The target is the IscR-regulated protein YhgI from Porphyromonadaceae, possibly a single domain of it.

Target sequence: MTRKLPTESEIKEVLDRDVRPSLMNHSGDVQLKSIRPDGTVVVEFLGSCRFCPAALDTLESLIGGAFANSFPQSNLRVVLGGGVSDSLLSEAKRLMGKTH

Starting nanobody binder, numbered sequentially: QVQLVESGGGLVQPGGSLRLSCAASGIILSTSAVGWYRQAPGKQRELVARSNRGGRITYADSVKGRFTISRDNDKSTVYLQMNSLKPEDTAVYYCNIITANYVGLEFTISWGQGTQVTVSS

In silico complex, binder last:
């Protein structure tokens, strides 16, 4: 059975409905940045969420949960883009090491 | 690479108990959010229980007090203990794992193949 990837408008709807209200309670926001050709969903935090490490746990549970609920037929890969430079991302990965 | 295999389903009488297991390979469970969903014939898949990476647990109202999600990070296994089973619990149960890579800048959402639970009066 061929797995269907969600469309850009479906992803935006889920973010608007299920994710953004919670983030806006804490002066944060999120938007869909792109969907890569391989199906990877790129999202971007806005406002106060861009720099708070605790927001990363919220990202996984809130966004991951919302996508699991709405797109149960899709294994999805989601990356956090924007608001953080590539050099800062590389430094964070180096300092924290790799988790497998 | 990531593989999720559910087991422990079966046929049980109302009031009975089952324990579902989800063996996860290719991931580090301690940095993952884990959950169980179910899908009855003709219905959409619905959340049953989730344990977030930080340890917060959420249950669907219909299973509170009867079902318990847990995990054994050393064995890379997620469990769902189901007690006081009812016919309306009949469904295919799916393991769902959300795994972060590199301090949570990336995560993947993965599903198992499902295990059938049938509660027949």
């Amino acid at each position: 059975m061929t797995r269907k990837l969600p469309t850009e408008s479906e992803i935006k709807e889920v973010l608007d409905r299920d994710v953004r209200p919670s983030l806006m309670n804490h002066s944060g926001d999120v938007q869909l940045k792109s969907i890569r050709p391989d199906g990877t969903v790129v999202v971007e935090f806005l406002g106060s969420c861009r720099f708070c490490p605790a927001a990363l746990d919220t990202l996984e549970s809130l966004i991951g949960g919302a996508f699991a609920n709405s797109f149960p037929q899709s294994n999805l890969r989601v990356v956090l883009g924007g608001g953080v430079s590539d050099s800062l991302l590389s430094e964070a990965k180096r300092l924290m090491g790799k988790t497998h | 690479q990531v593989q999720l295999v559910e087991s422990g389903g079966g046929l049980v009488q109302p009031g009975g108990s089952l324990r579902l297991s989800c063996a996860a390979s290719g991931i580090i469970l301690s940095t993952s959010a884990v959950g169980w969903y179910r899908q009855a014939p003709g219905k959409q898949r619905e959340l049953v229980a989730r344990s977030n990476r930080g340890g917060r647990i959420t249950y669907a109202d219909s299973v509170k007090g009867r079902f318990t999600i847990s995990r054994d990070n050393d064995k890379s296994t997620v469990y769902l203990q189901m007690n006081s089973l009812k016919p309306e619990d009949t469904a295919v149960y799916y393991c769902n794992i959300i795994t972060a890579n590199y301090v949570g800048l990336e995560f993947t959402i993965s599903w198992g193949q499902g295990t059938q639970v049938t509660v027949s009066s």

All structures and changes in binding here are computed, not measured.

Trial 1 makes I98T and Y102E in the binder's CDR3. I98 rests on target G64, while Y102 grazes target K93 and G97. Do these changes help or harm predicted binding?

Result: They harm it, and the starting design stays. The pose shifts, T98 moves to target E60, and E102 grazes target M96. Binder R50 gains salt bridges, but binder Y37 loses its hydrogen bond to target N69. The smaller, polar threonine may seat the binder less well.

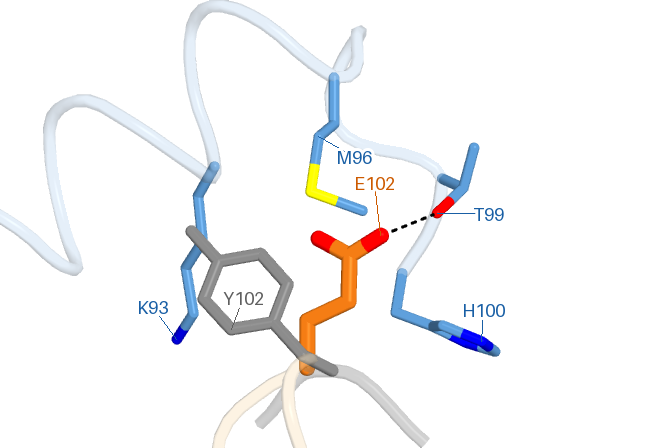
Y102E (old side chain gray, new orange) near target K93 and M96 (blue). Each close-up shows one of several predicted models, with close polar atoms joined by dashes; the text follows the consensus of the predictions, so the two can differ.

Trial 2 makes G104Y at a CDR3 position without steady target contact. Does it leave predicted binding unchanged?

Result: Yes, essentially, so it is not kept. The tyrosine finds no lasting partner either.

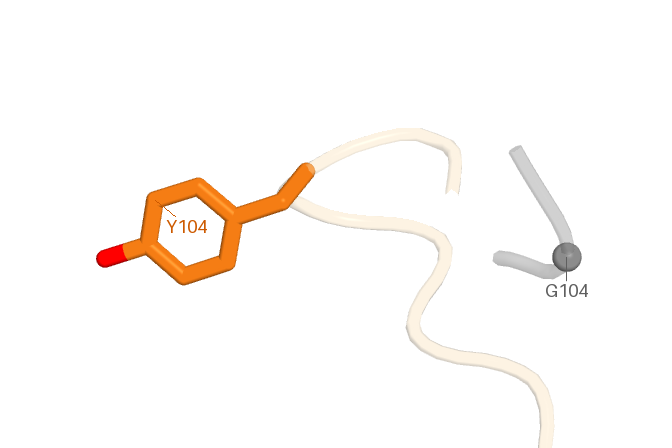
G104Y, with no target residue close enough to show.

Trial 3 makes L105G in CDR3. L105 hydrogen-bonds backbone to backbone with target L80 and leans on target L89. Is this a good or bad idea?

Result: Bad idea; predicted binding drops, and the change is discarded. The backbone bond survives, but glycine offers no hydrophobic packing and may loosen the chain.

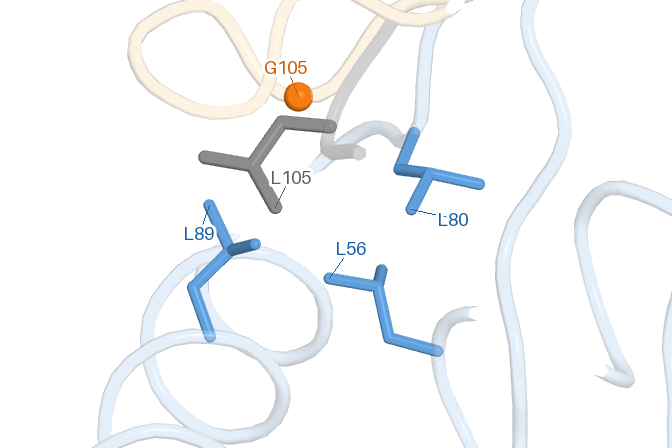
L105G beside target L56, L80 and L89.

Trial 4 combines G104E and T108W in CDR3. G104 has no steady partner, and T108 lies against target R77. Does the pair help or harm?

Result: Neither, really, in the prediction, and neither is kept. E104 stays free, W108 still meets R77, and binder R53 loses its salt bridge to target E60. Both positions appear tolerant.

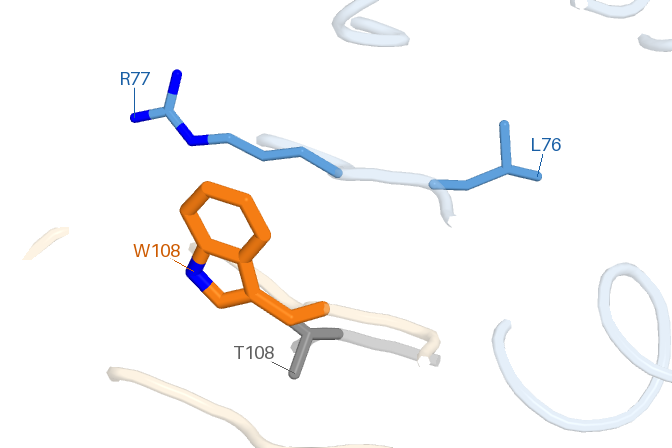
T108W beside target L76 and R77.

Trial 5 makes I27N in CDR1, where I27 has no lasting target contact. Does modelled binding stay the same?

Result: Yes, about the same, and the change is set aside. Asparagine also makes no steady contact, so polarity here probably matters little.

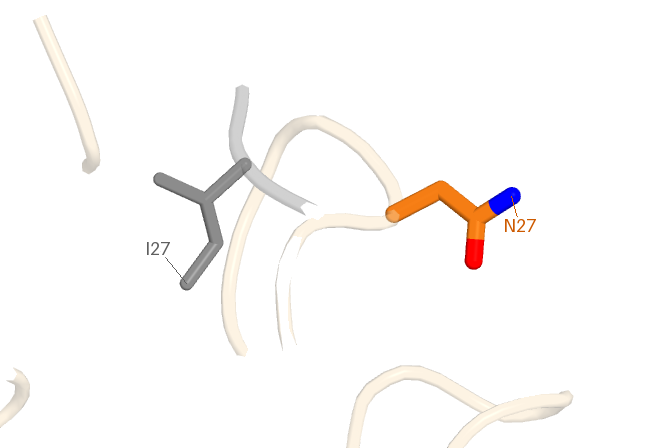
I27N, with no target residue near enough to draw.

Trial 6 pairs Y102E with F107M in CDR3. Y102 brushes target K93 and G97. F107 contacts target L59, E60, I63, G64 and V78, and pairs with V78's backbone. Good idea or bad?

Result: Neither; predicted binding holds steady, and the starting design stays. E102 only brushes the target. M107 keeps all those contacts except E60, which binder A33 now meets, suggesting that this hydrophobic site needs no aromatic ring.

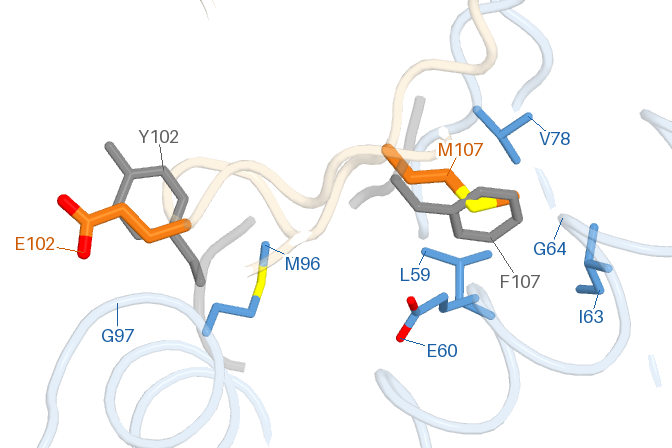
F107M and Y102E with target L59, I63, V78 and M96.

Trial 7 makes N96F and I98S in CDR3. Binder N96 grazes target A68, and I98 sits on target G64. Do they help or harm?

Result: They harm predicted binding greatly and are discarded. No reliable pose emerges. Phenylalanine might crowd the target helix, or serine might leave it uncovered.

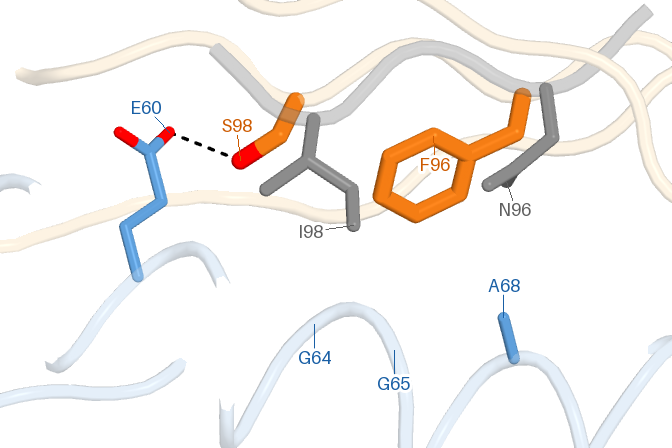
I98S and N96F near target E60, G64 and A68.

Trial 8 makes I98V and Y102T, replacing the residue on target G64 and the one skimming target K93 and G97. Is predicted binding unchanged?

Result: No, it goes down, and neither is kept. V98 moves to target E60, and T102 has no steady contact. As in trial 1, the pose shifts and binder Y37 loses its bond to target N69, hinting that shortening I98 unsettles the fit.

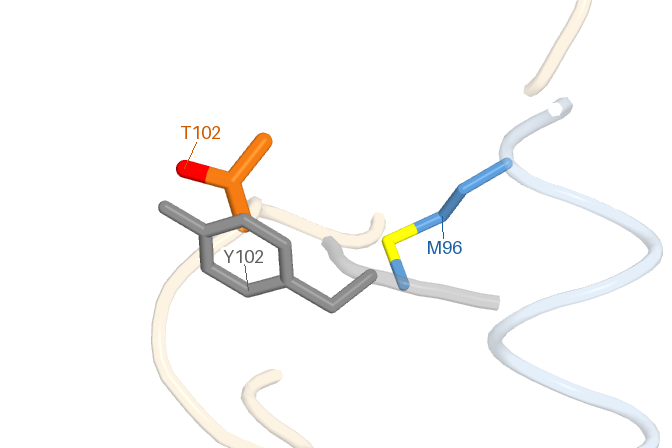
Y102T near target M96.

Trial 9 makes I109Y in CDR3. I109 nestles among target G64, F67, A68 and L76, pairing with L76's backbone. Is this a good or bad idea?

Result: Bad idea; predicted binding falls sharply, and I109 stays. The binder cannot be placed with confidence. Tyrosine is probably too bulky for this space between helix and strand.

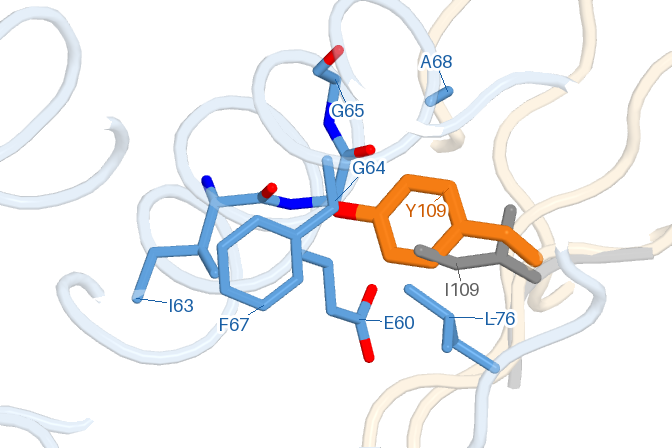
I109Y amid target G64, F67, A68 and L76.

Trial 10 makes F107Y and I109V, altering the residues that pair with target V78 and L76 and lie against the helix around G64. Do they help or harm?

Result: They harm modelled binding severely, leaving no dependable pose, and are dropped. Burying a hydroxyl at 107 could be costly, as could underfilling the site at 109.

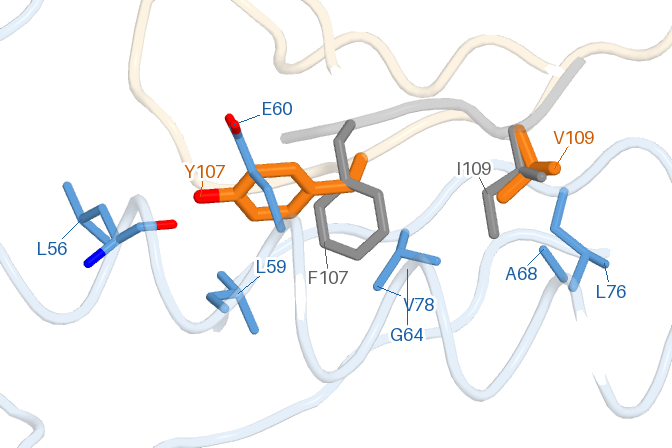
F107Y and I109V near target L59, G64, L76 and V78.

Trial 11 makes F107I alone, replacing the ring that touches target L59, E60, I63, G64 and V78. Does it leave predicted binding unchanged?

Result: No, binding goes up, and this becomes the best design so far. I107 keeps L59, E60 and V78, including the backbone bond. Binder A100 reaches target L56, while binder L105 leaves target L89. The contacts alone don't explain the gain, though isoleucine's branched shape generally suits strand pairing.

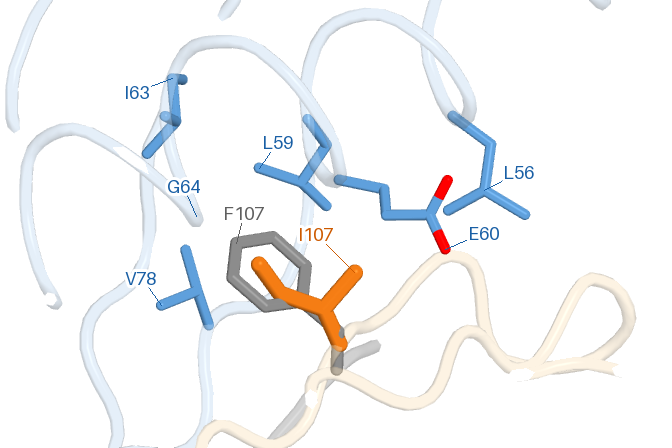
F107I among target L59, E60, I63 and V78.

Trial 12 makes I107L and T108V in this new design. I107 touches target L59, E60 and V78, while T108 skims target L76 and R77. Good idea or bad?

Result: Bad idea; predicted binding drops, and both are discarded. L107 keeps the same partners. V108 settles on R77, and binder E106 stops packing there. Leucine may suit the strand less well, but the two effects cannot be separated.

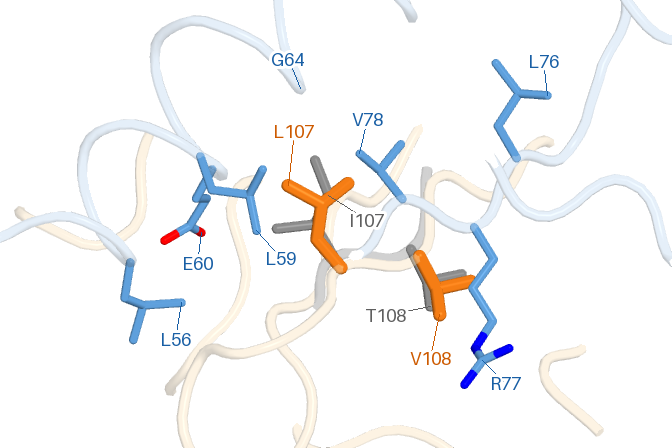
I107L and T108V beside target L59, R77 and V78.

Trial 13 combines Y102E and L105G. Y102 now rests on target L56, and L105 both packs against and backbone-pairs with target L80. Do they help or harm?

Result: They harm predicted binding and are not kept. E102 still meets L56, but G105 retains only the backbone bond. Given trial 3, glycine is the likelier cause.

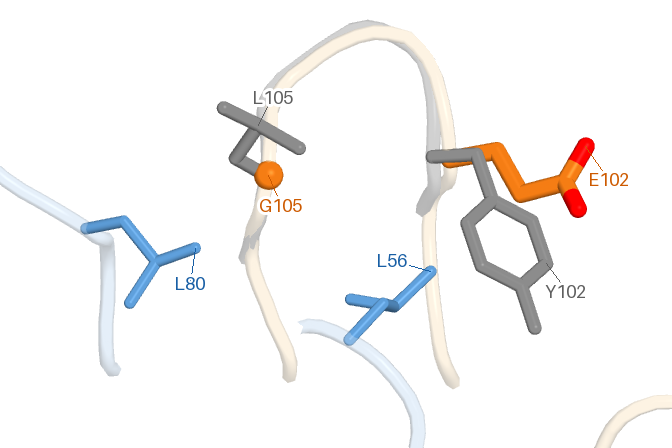
L105G and Y102E near target L56 and L80.

Trial 14 makes I98F and E106D in CDR3. I98 covers target E60 and G64. E106 lies along target R77 and V79, forming a salt bridge with R77. Does modelled binding stay the same?

Result: No, it goes down steeply, and both are dropped. D106 keeps the bridge but stops packing on R77, while F98 lies on target G64, G65 and A68. Binder Y37 and I109 each lose a contact, so the ring may be wedging the surfaces apart.

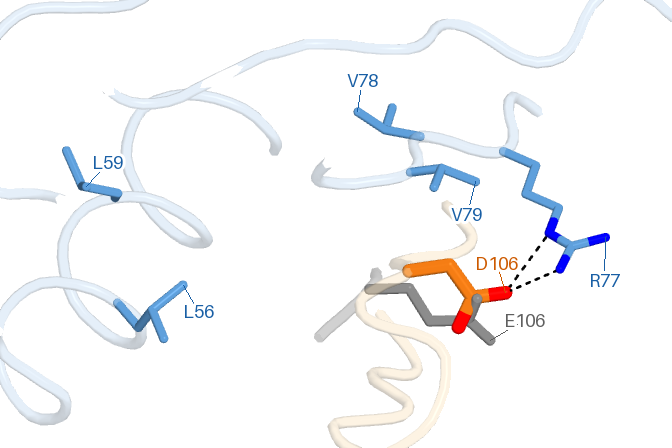
E106D beside target R77, V78 and V79.

Trial 15 makes G54K in CDR2 and A100L in CDR3. G54 has no steady partner, and A100 touches target L56. Is this a good or bad idea?

Result: Good idea; predicted affinity rises, and the pair joins F107I in the best design so far. K54 forms a salt bridge with target D57, and L100 offers L56 a larger hydrophobic surface. Either or both could be responsible.

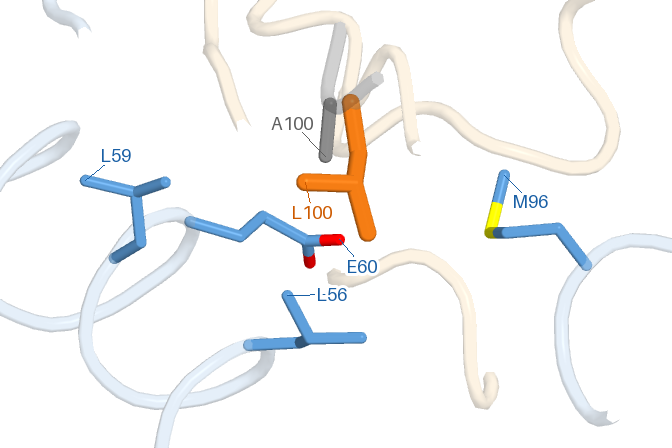
A100L near target L56, L59 and E60.

Trial 16 makes A33G in CDR1 and Y102E in CDR3. A33 presses on target E60, and Y102 now lies on target A92 and M96. Do they help or harm?

Result: They help predicted binding, and both are carried forward. G33's backbone hydrogen-bonds to E60, E102 meets target L56, and binder R53 and K54 pack against target D57. Removing a methyl may let the acidic helix come closer, though neither change is tested alone.

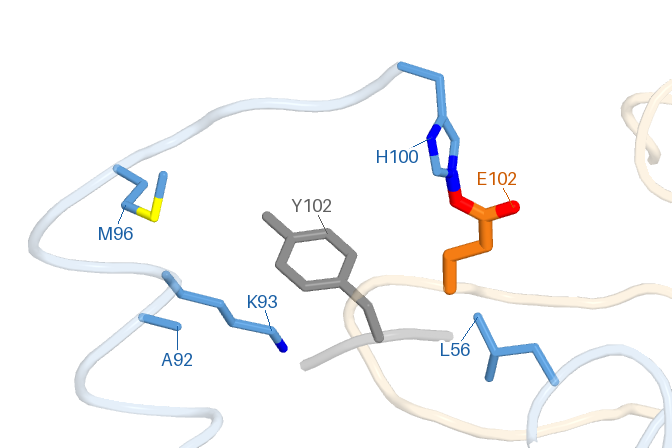
Y102E near target L56, A92 and M96.

Trial 17 makes L105I and E106I. L105 pairs with target L80's backbone, while E106 contacts target V79 and salt-bridges target R77. Is predicted binding unchanged?

Result: No, it falls a long way, and both are discarded. I105 adds packing on L80, and I106 still touches R77 and V79 but cannot form the bridge. That lost charge pair is a plausible cause, although binder I107 also leaves target E60.

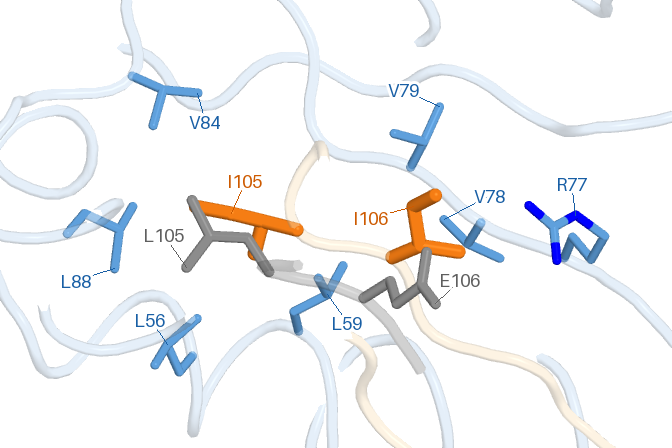
L105I and E106I near target L56, R77 and V79.

Trial 18 makes R50S in CDR2 and I98L in CDR3. R50 leans on target G65, and I98 on target E60 and G64. Good idea or bad?

Result: Bad idea; predicted binding drops sharply, and neither is kept. L98 retains its partners, but S50 has none, and binder Y37 loses target A68 and N69. Arginine's reach or isoleucine's shape may be holding the framework against the helix.

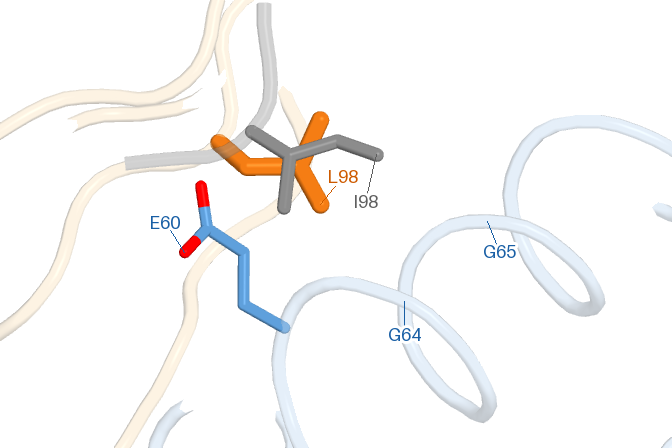
I98L beside target E60, G64 and G65.

The best design overall comes from trial 16 and carries A33G, G54K, A100L, Y102E and F107I. Its modelled interface is confident, and its predicted binding is far better than the starting design's.

Final sequence: QVQLVESGGGLVQPGGSLRLSCAASGIILSTSGVGWYRQAPGKQRELVARSNRKGRITYADSVKGRFTISRDNDKSTVYLQMNSLKPEDTAVYYCNIITLNEVGLEITISWGQGTQVTVSS

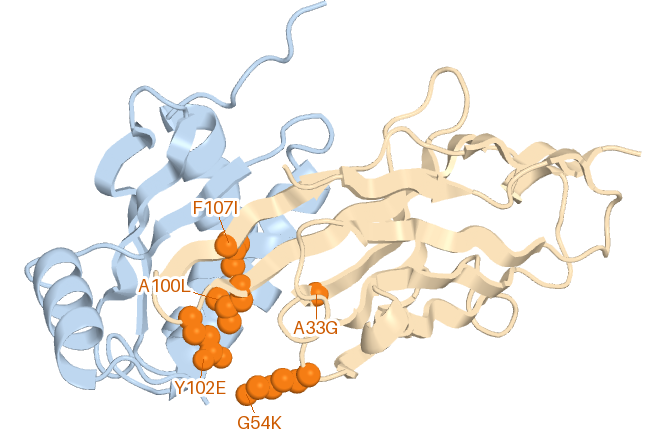
The final complex, with the target pale blue, the binder pale orange and the changed side chains as orange spheres.

The predictions favor a binder whose CDR3 pairs with the target's strand, joining the backbones of binder 105, 107 and 109 to target L80, V78 and L76. They favor isoleucine at 107 and 109, packed between that strand and the helix, along with leucine at 105 and glutamate at 106 facing target R77.

Along the helix, they favor I98 over target E60 and G64, a hydrophobic residue such as L100 against target L56, and positive charges at binder 53 and 54 by the target's acidic D57 and E60. G33 and E102 are favored as a pair. Binder R50, Y37, R45 and W111 continue the interface from target G65 to N75, while binder 27, 104 and 108 appear more forgiving.

The clearest changes to avoid are tyrosine at 109 and glycine at 105. Every replacement of I98 or E106 is also predicted to bind worse, as are designs with F96, S50 or Y107, though each of these comes with a second change that may share the blame.